Target, a 5'-nucleotidase from Gammaproteobacteria (possibly one domain): MKWDWIFFDADETLFTFDSFTGLQRMFLDYSVTFTAEDFQDYQAVNKPLWVDYQNGAITSLQLQHGRFESWAERLKVEAGLLNDAFINAMAEICTPLPGAVSLLNAIRGNAQNRHHHQRL

Starting minibinder, 69 residues: MPKEAREELEKFKRLGIELAKKTGDEELLKFVKEGYKMMGESDNPQVLFPILVLIKIFERRLEEVKASQ

This is the structural model for those sequences.
């Protein structure tokens, strides 16, 4: 299988990690069918938290757990448990790639070589 | 890069090097060293997310390697 690991920018690469699929995979373990509308609601919480994190207003743990507070309350589980389950679901999605090298090269080609050669 | 993201980047490097050595994967070792520099120099705060996912991938692989020994 030939892999296309040319990326246009790091932000698009992060979105093409397909966090929607990762959330769907994780929420199935809790008997939740996670819809596109649920993902819109997730992003409405997630995006401002990334801004707060970037500005130093919150920690990485506050970001990671904060985006799951509503679901954690609804499901009666800890937000940290949902966060760990989400990261694990994302790792499962990425693990069948032809070795870890292909995933790492995709990140390398998108973030380092283009950014570095632009003399930023 | 925020301090917490720096801590995760260090963990990525440590686990990636360990996995590369245990598997004899020289290409992984090279990529981990390059990835450490690249992500450490990135201005994109969302680089935290791929760091966290890569750490989990390495942890899962290390457990598999340990179980097979």
């Amino acid at each position: 299988m030939k892999w296309d690991w040319i990326f246009f920018d790091a932000d698009e690469t992060l979105f093409t990690f397909d966090s929607f699929t990762g959330l769907q995979r994780m929420f199935l373990d809790y008997s939740v069918t996670f819809t596109a509308e649920d993902f819109q609601d997730y992003q409405a919480v997630n995006k401002p938290l990334w801004v707060d994190y970037q500005n130093g207003a919150i920690t990485s743990l506050q970001l990671q757990h904060g985006r799951f507070e509503s679901w954690a309350e609804r499901l009666k589980v800890e937000a940290g448990l949902l966060n760990d389950a989400f990261i694990n679901a994302m790792a499962e999605i990425c693990t069948p790639l032809p070795g870890a090298v292909s995933l790492l090269n995709a990140i390398r080609g998108n973030a380092q070589n283009r950014h570095h050669h632009q003399r930023l | 890069m925020p301090k917490e993201a720096r801590e995760e980047l260090e963990k990525f490097k440590r686990l990636g090097i360990e996995l590369a050595k245990k598997t004899g994967d020289e290409e992984l070792l090279k990529f981990v060293k390059e990835g450490y520099k690249m992500m450490g120099e990135s201005d994109n705060p969302q680089v935290l997310f791929p760091i966290l996912v890569l750490i989990k991938i390495f942890e899962r692989r290390l457990e598999e390697v340990k179980a097979s020994q």

The starting binder lays its third helix across the target's aromatic F17, W50 and Y53 and a largely hydrophobic helical stretch from F86 to E92. Its second helix meets target L104, I107 and R108, while its N-terminus sits by target Y53, T59 and S60. Every structure and outcome here reflects how a predictive model sees the interface, not a laboratory measurement. Each trial alters the working design, the best so far.

## Trial 1: positions 52 and 53

Swapping L to A at position 52 and V to L at position 53 is predicted to weaken binding greatly. These third-helix residues rested on target Q64 and M90, respectively. The variant cannot be placed reliably, so its contacts offer no explanation.

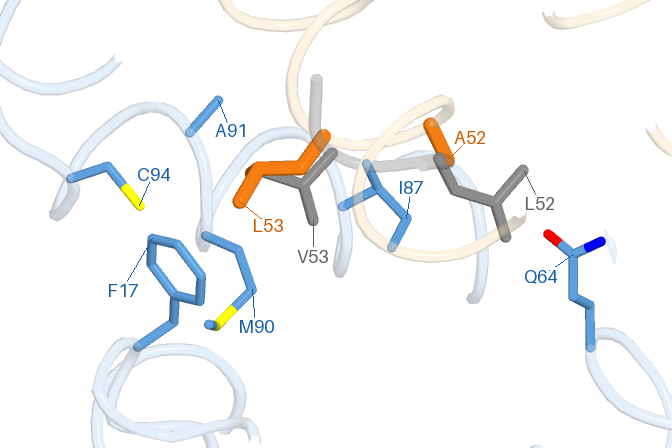
Swaps at 52 and 53 near target Q64 and M90, with old side chains gray, new ones orange and target residues blue. Here and below, any dashes link polar atoms that lie close in one sampled model; the text follows the consensus of the predictions, so the two can differ.

## Trial 2: positions 54 and 60

Predicted binding weakens with L to M at position 54 and R to Y at position 60. Position 54 moves from target L103 to L104. The arginine hydrogen-bonded to target N88 and paired with E92, whereas tyrosine only lies against A91. Losing those polar links may matter, though neither swap is isolated.

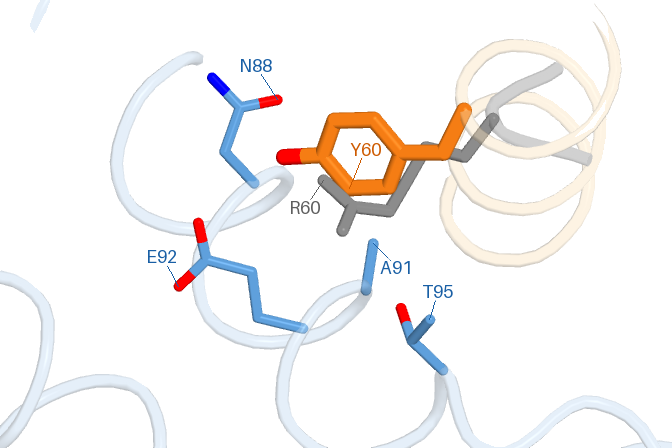
R to Y at position 60, beside target N88, A91 and E92.

## Trial 3: positions 4 and 48

Together, E to V at position 4 and L to I at position 48 are predicted to weaken binding. Position 4 leaves target T59 and S60 for Y53, which binder P2 no longer touches. Isoleucine keeps target W50 and Y53 but also loses S60, suggesting that this polar edge contributes.

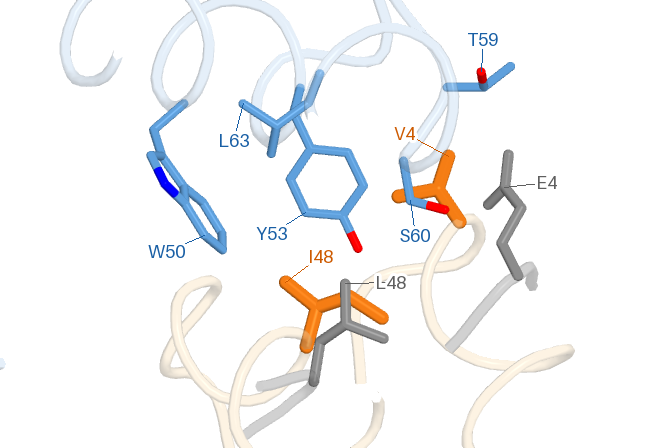
Swaps at 4 and 48 among target W50, Y53, T59 and S60.

## Trial 4: position 46

Q to I at position 46 is predicted to weaken binding. Both side chains lie against target W50, so the contacts leave the loss unexplained.

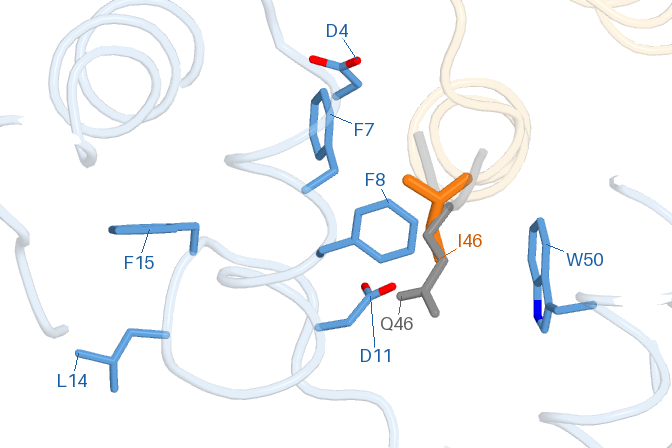
Q to I at position 46, with target F15 and W50.

## Trial 5: position 38

With M to Y at position 38, predicted binding is about unchanged, and methionine stays. It touches target I107 and R108 from the second helix, while tyrosine finds no lasting partner. Those contacts therefore seem to contribute little.

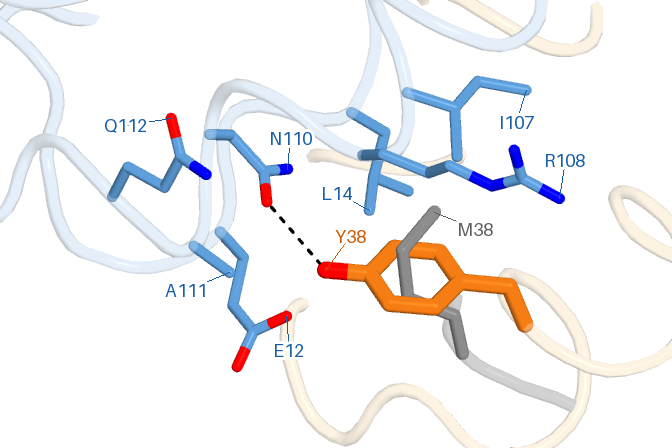
M to Y at position 38, near target I107 and R108.

## Trial 6: position 49

F to D at position 49 is predicted to strengthen binding and enters the working design. Phenylalanine sat among target F17, W50, F86, I87 and M90. Aspartate keeps the first two and adds a salt bridge to target R67, while the binder shifts to bring its L52 and V53 onto target I87. The charge pair plausibly outweighs the lost aromatic packing.

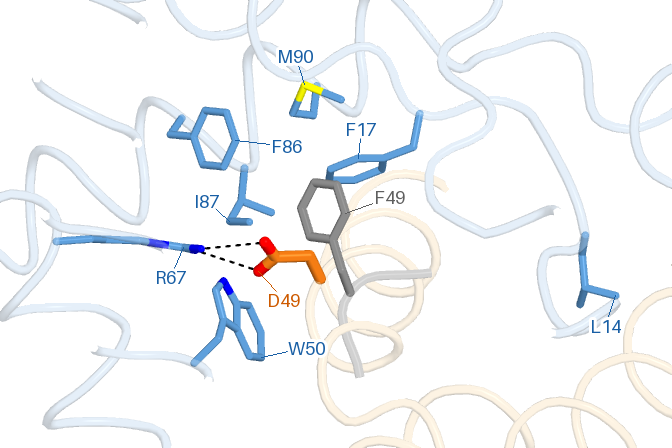
F to D at position 49, among target F17, W50 and R67.

## Trial 7: position 31

Changing F to L at position 31 weakens predicted binding. The second-helix ring touched target L14, A100 and V101; leucine meets V101 and L104 in a shifted pose, and binder E27 loses target V101. New contacts appear elsewhere, leaving the cause unclear.

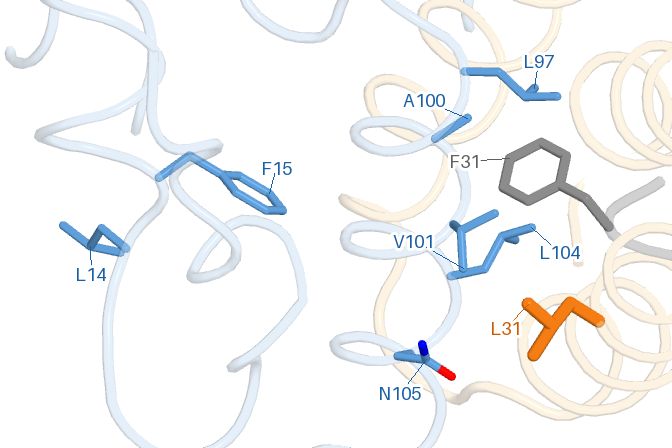
F to L at position 31, near target L14, V101 and L104.

## Trial 8: positions 44 and 60

N to G at position 44 with R to Y at position 60 is predicted to weaken binding sharply, and no dependable pose emerges. Binder N44, in a loop, had no stable partner, but R60 held target E92 and the backbone of N88. Losing those links could be responsible, as could glycine loosening the loop.

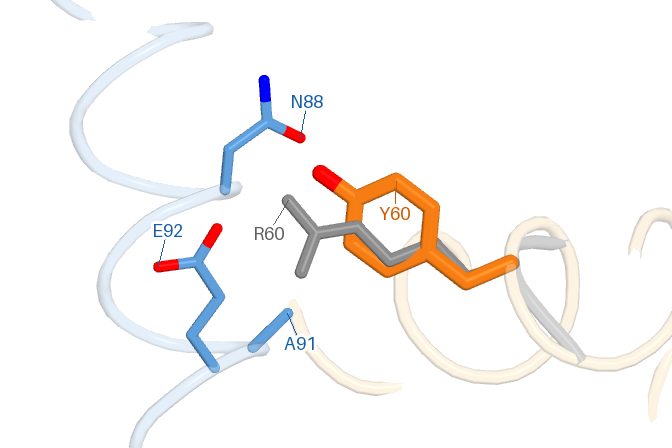
R to Y at position 60 near target N88 and E92, with the variant laid onto the earlier design's pose.

## Trial 9: position 35

Binding is predicted to weaken with G to Y at position 35. Glycine only grazed target L14, and tyrosine merely brushes target F7 and F8, while binder M38 loses target R108. The ring seems to add bulk to the second helix without useful packing.

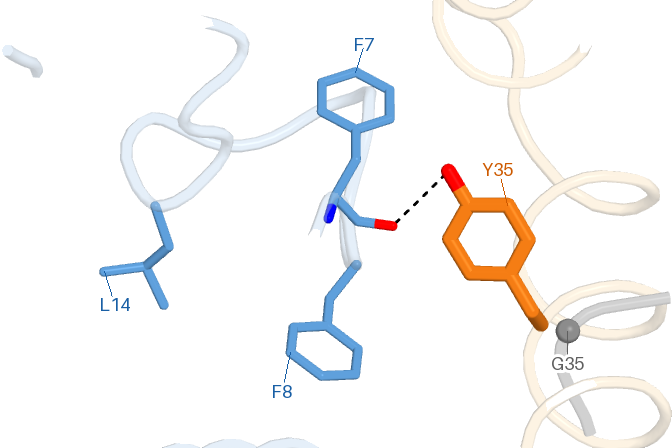
G to Y at position 35, beside target F7, F8 and L14.

## Trial 10: position 53

V to A at position 53 leaves predicted binding about level, so valine remains. Alanine keeps target M90 and A91 and trades I87 for F17. As the pose shifts, a new backbone hydrogen bond from binder D43 to target Q54 may help offset lost second-helix contacts.

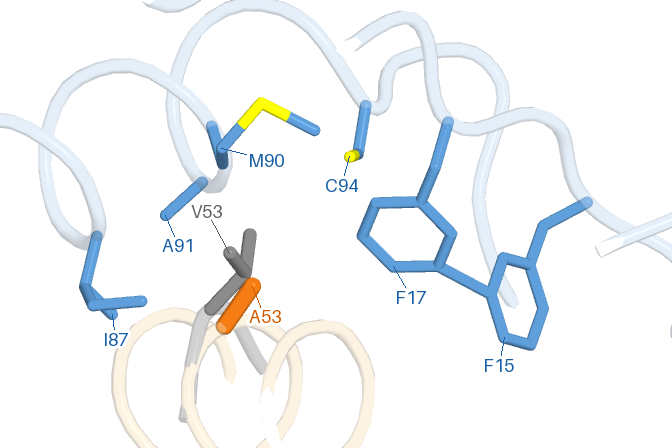
V to A at position 53, among target F17, I87, M90 and A91.

## Trial 11: position 49

D to Y at position 49 is predicted to weaken binding severely. The variant has no trustworthy placement, but neutral tyrosine cannot replace the salt bridge to target R67, a likely part of the loss.

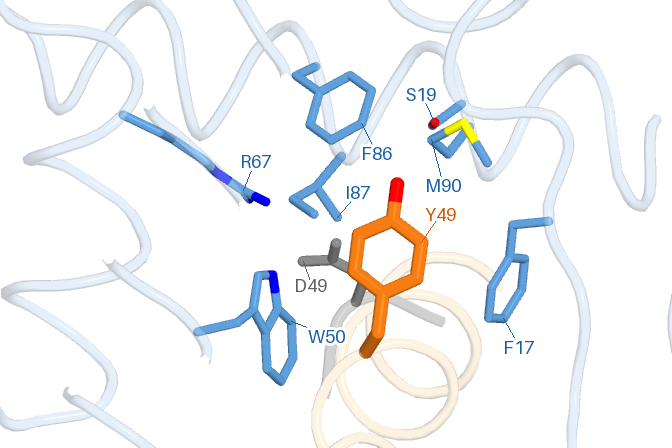
D to Y at position 49, with target F17, W50 and R67.

## Trial 12: positions 48 and 49

Combining L to F at position 48 with D to L at position 49 greatly weakens predicted binding. Position 48 slides from target W50 to S60, and position 49 keeps target F17 but loses W50 and R67. This again fits a preference for aspartate at 49, although the larger ring at 48 may share the blame.

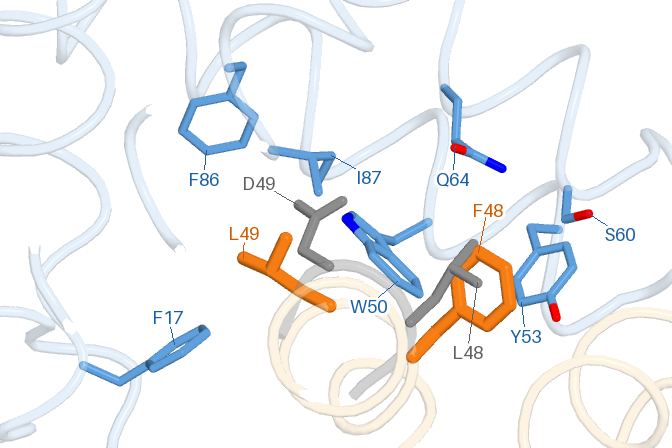
Swaps at 48 and 49 near target F17, W50 and S60.

## Trial 13: positions 38 and 50

M to E at position 38 and P to R at position 50 are predicted to strengthen binding, and both are kept. Position 38 moves from target R108 to F7, while position 50 keeps target F17 and leaves F7. The second helix gives up target V101 and R108, and its L28 gains target W3. Removing proline may steady the third helix, but neither swap can be credited alone.

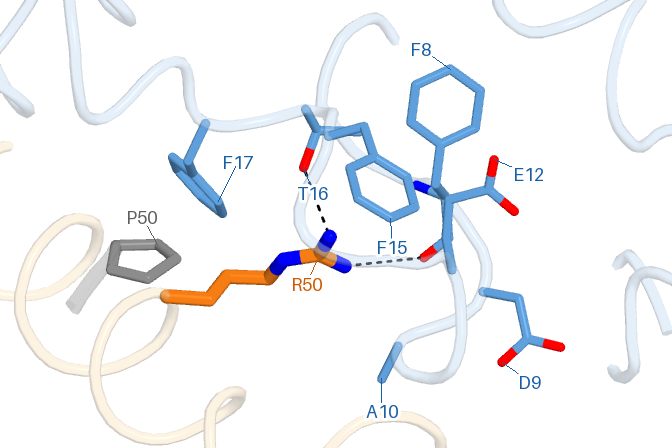
P to R at position 50, beside target D9, F15 and F17.

## Trial 14: positions 31 and 46

With F to E at position 31 and Q to E at position 46, binding is predicted to strengthen, and both join the working design. Binder E31 still lies on target W3 and F7, exchanging I6 for D4. Binder E46 keeps target W50 and adds a salt bridge to K47, while binder F58 gains target F7. These additions may outweigh the new approach of binder E27 to the like-charged target D4, though the swaps are not separated.

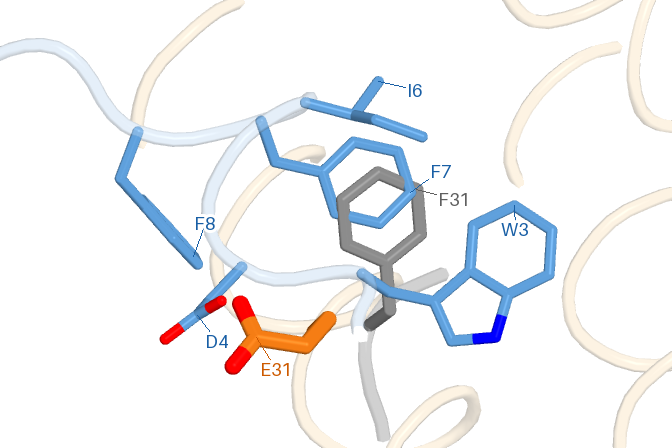
F to E at position 31, among target W3, D4 and F7.

## Trial 15: position 43

D to L at position 43 is predicted to weaken binding greatly. This loop residue made a backbone hydrogen bond to target Q54; leucine only skims target W50 and Q54, and binder P45 loses target Y53. Since the bond involved the backbone, aspartate may act by shaping the loop.

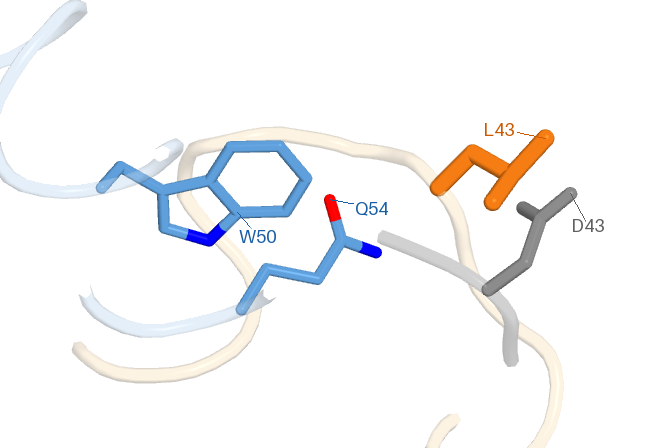
D to L at position 43, beside target W50 and Q54.

## Trial 16: positions 50 and 52

Swapping R to L at position 50 and L to S at position 52 weakens predicted binding. Locally both look useful: leucine nestles against target W5, F17 and I107 where arginine made only glancing contacts, and serine keeps target I87 while hydrogen-bonding to Q64. However, the pose shifts and binder L19 and D25 lose target W3, which may cost more.

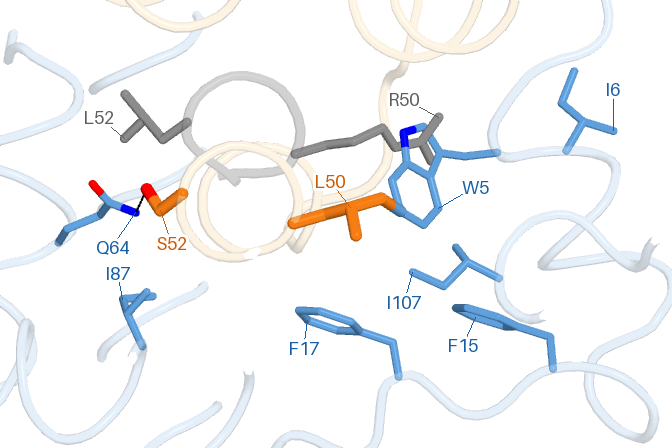
Swaps at 50 and 52 among target W5, F17, Q64 and I87.

## Trial 17: position 28

L to E at position 28 is predicted to weaken binding. Leucine covered target W3 and F7, whereas glutamate holds nothing consistently, and binder L19 and D25 also leave W3. A charge here probably suits these rings less than a hydrocarbon does.

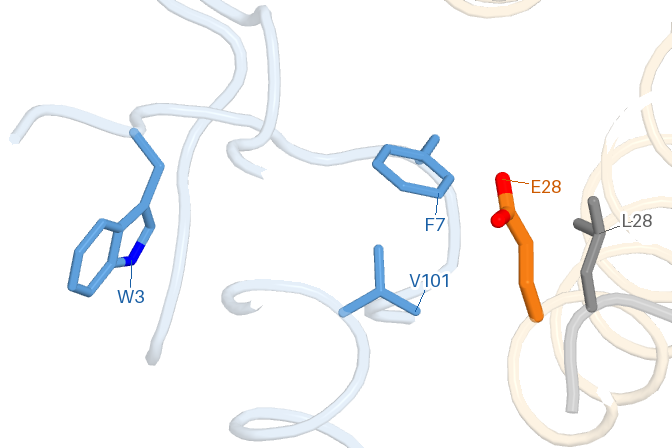
L to E at position 28, near target W3 and F7.

## Trial 18: positions 28 and 46

L to V at position 28 plus E to Y at position 46 weakens predicted binding. The shorter valine loses target W3 and F7, and tyrosine keeps target W50 but gives up the K47 salt bridge. Either loss could account for the result.

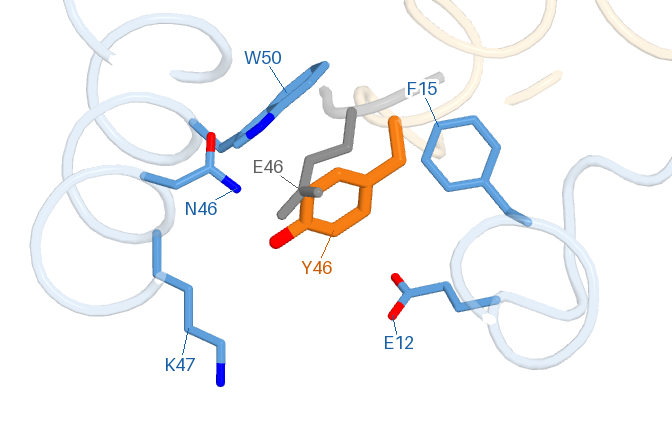
E to Y at position 46, beside target K47 and W50.

## What this target wants

The best design comes from trial 14 and is predicted to bind far more strongly than the start, with a confidently modelled interface. It carries E31, E38, E46, D49 and R50.

Final sequence: MPKEAREELEKFKRLGIELAKKTGDEELLKEVKEGYKEMGESDNPEVLDRILVLIKIFERRLEEVKASQ

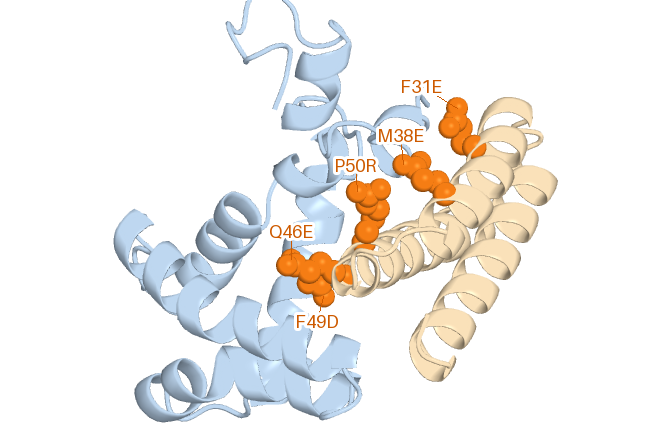
The whole final complex, with the target pale blue, the binder pale orange and side chains that differ from the start as orange spheres.

The predictions favor a third helix that combines acids with hydrophobic packing. Aspartate at binder position 49, facing target R67, has the clearest support; glutamate at 46, facing target K47, was gained only alongside another swap. Binder P45 and L48 cover target W50 and Y53, while binder L52, V53 and I57 line the target's I87 to C94 stretch, with alanine tolerated at 53.

They also favor leucine at binder position 28 against target W3 and F7, joined there by binder F58, and aspartate at 43 in the loop by target Q54. Binder E31, E38 and R50 arrived in paired swaps, so their individual worth is uncertain.

The predictions argue against aromatic or aliphatic replacements for binder D49, leucine at 43, isoleucine at 46, tyrosine at 35 and glutamate at 28. Smaller residues at 28 or 52 and tyrosine at 60 also fare poorly, though only in paired swaps. Even beside this target's many aromatic rings, adding hydrophobic bulk is no reliable route to stronger predicted binding.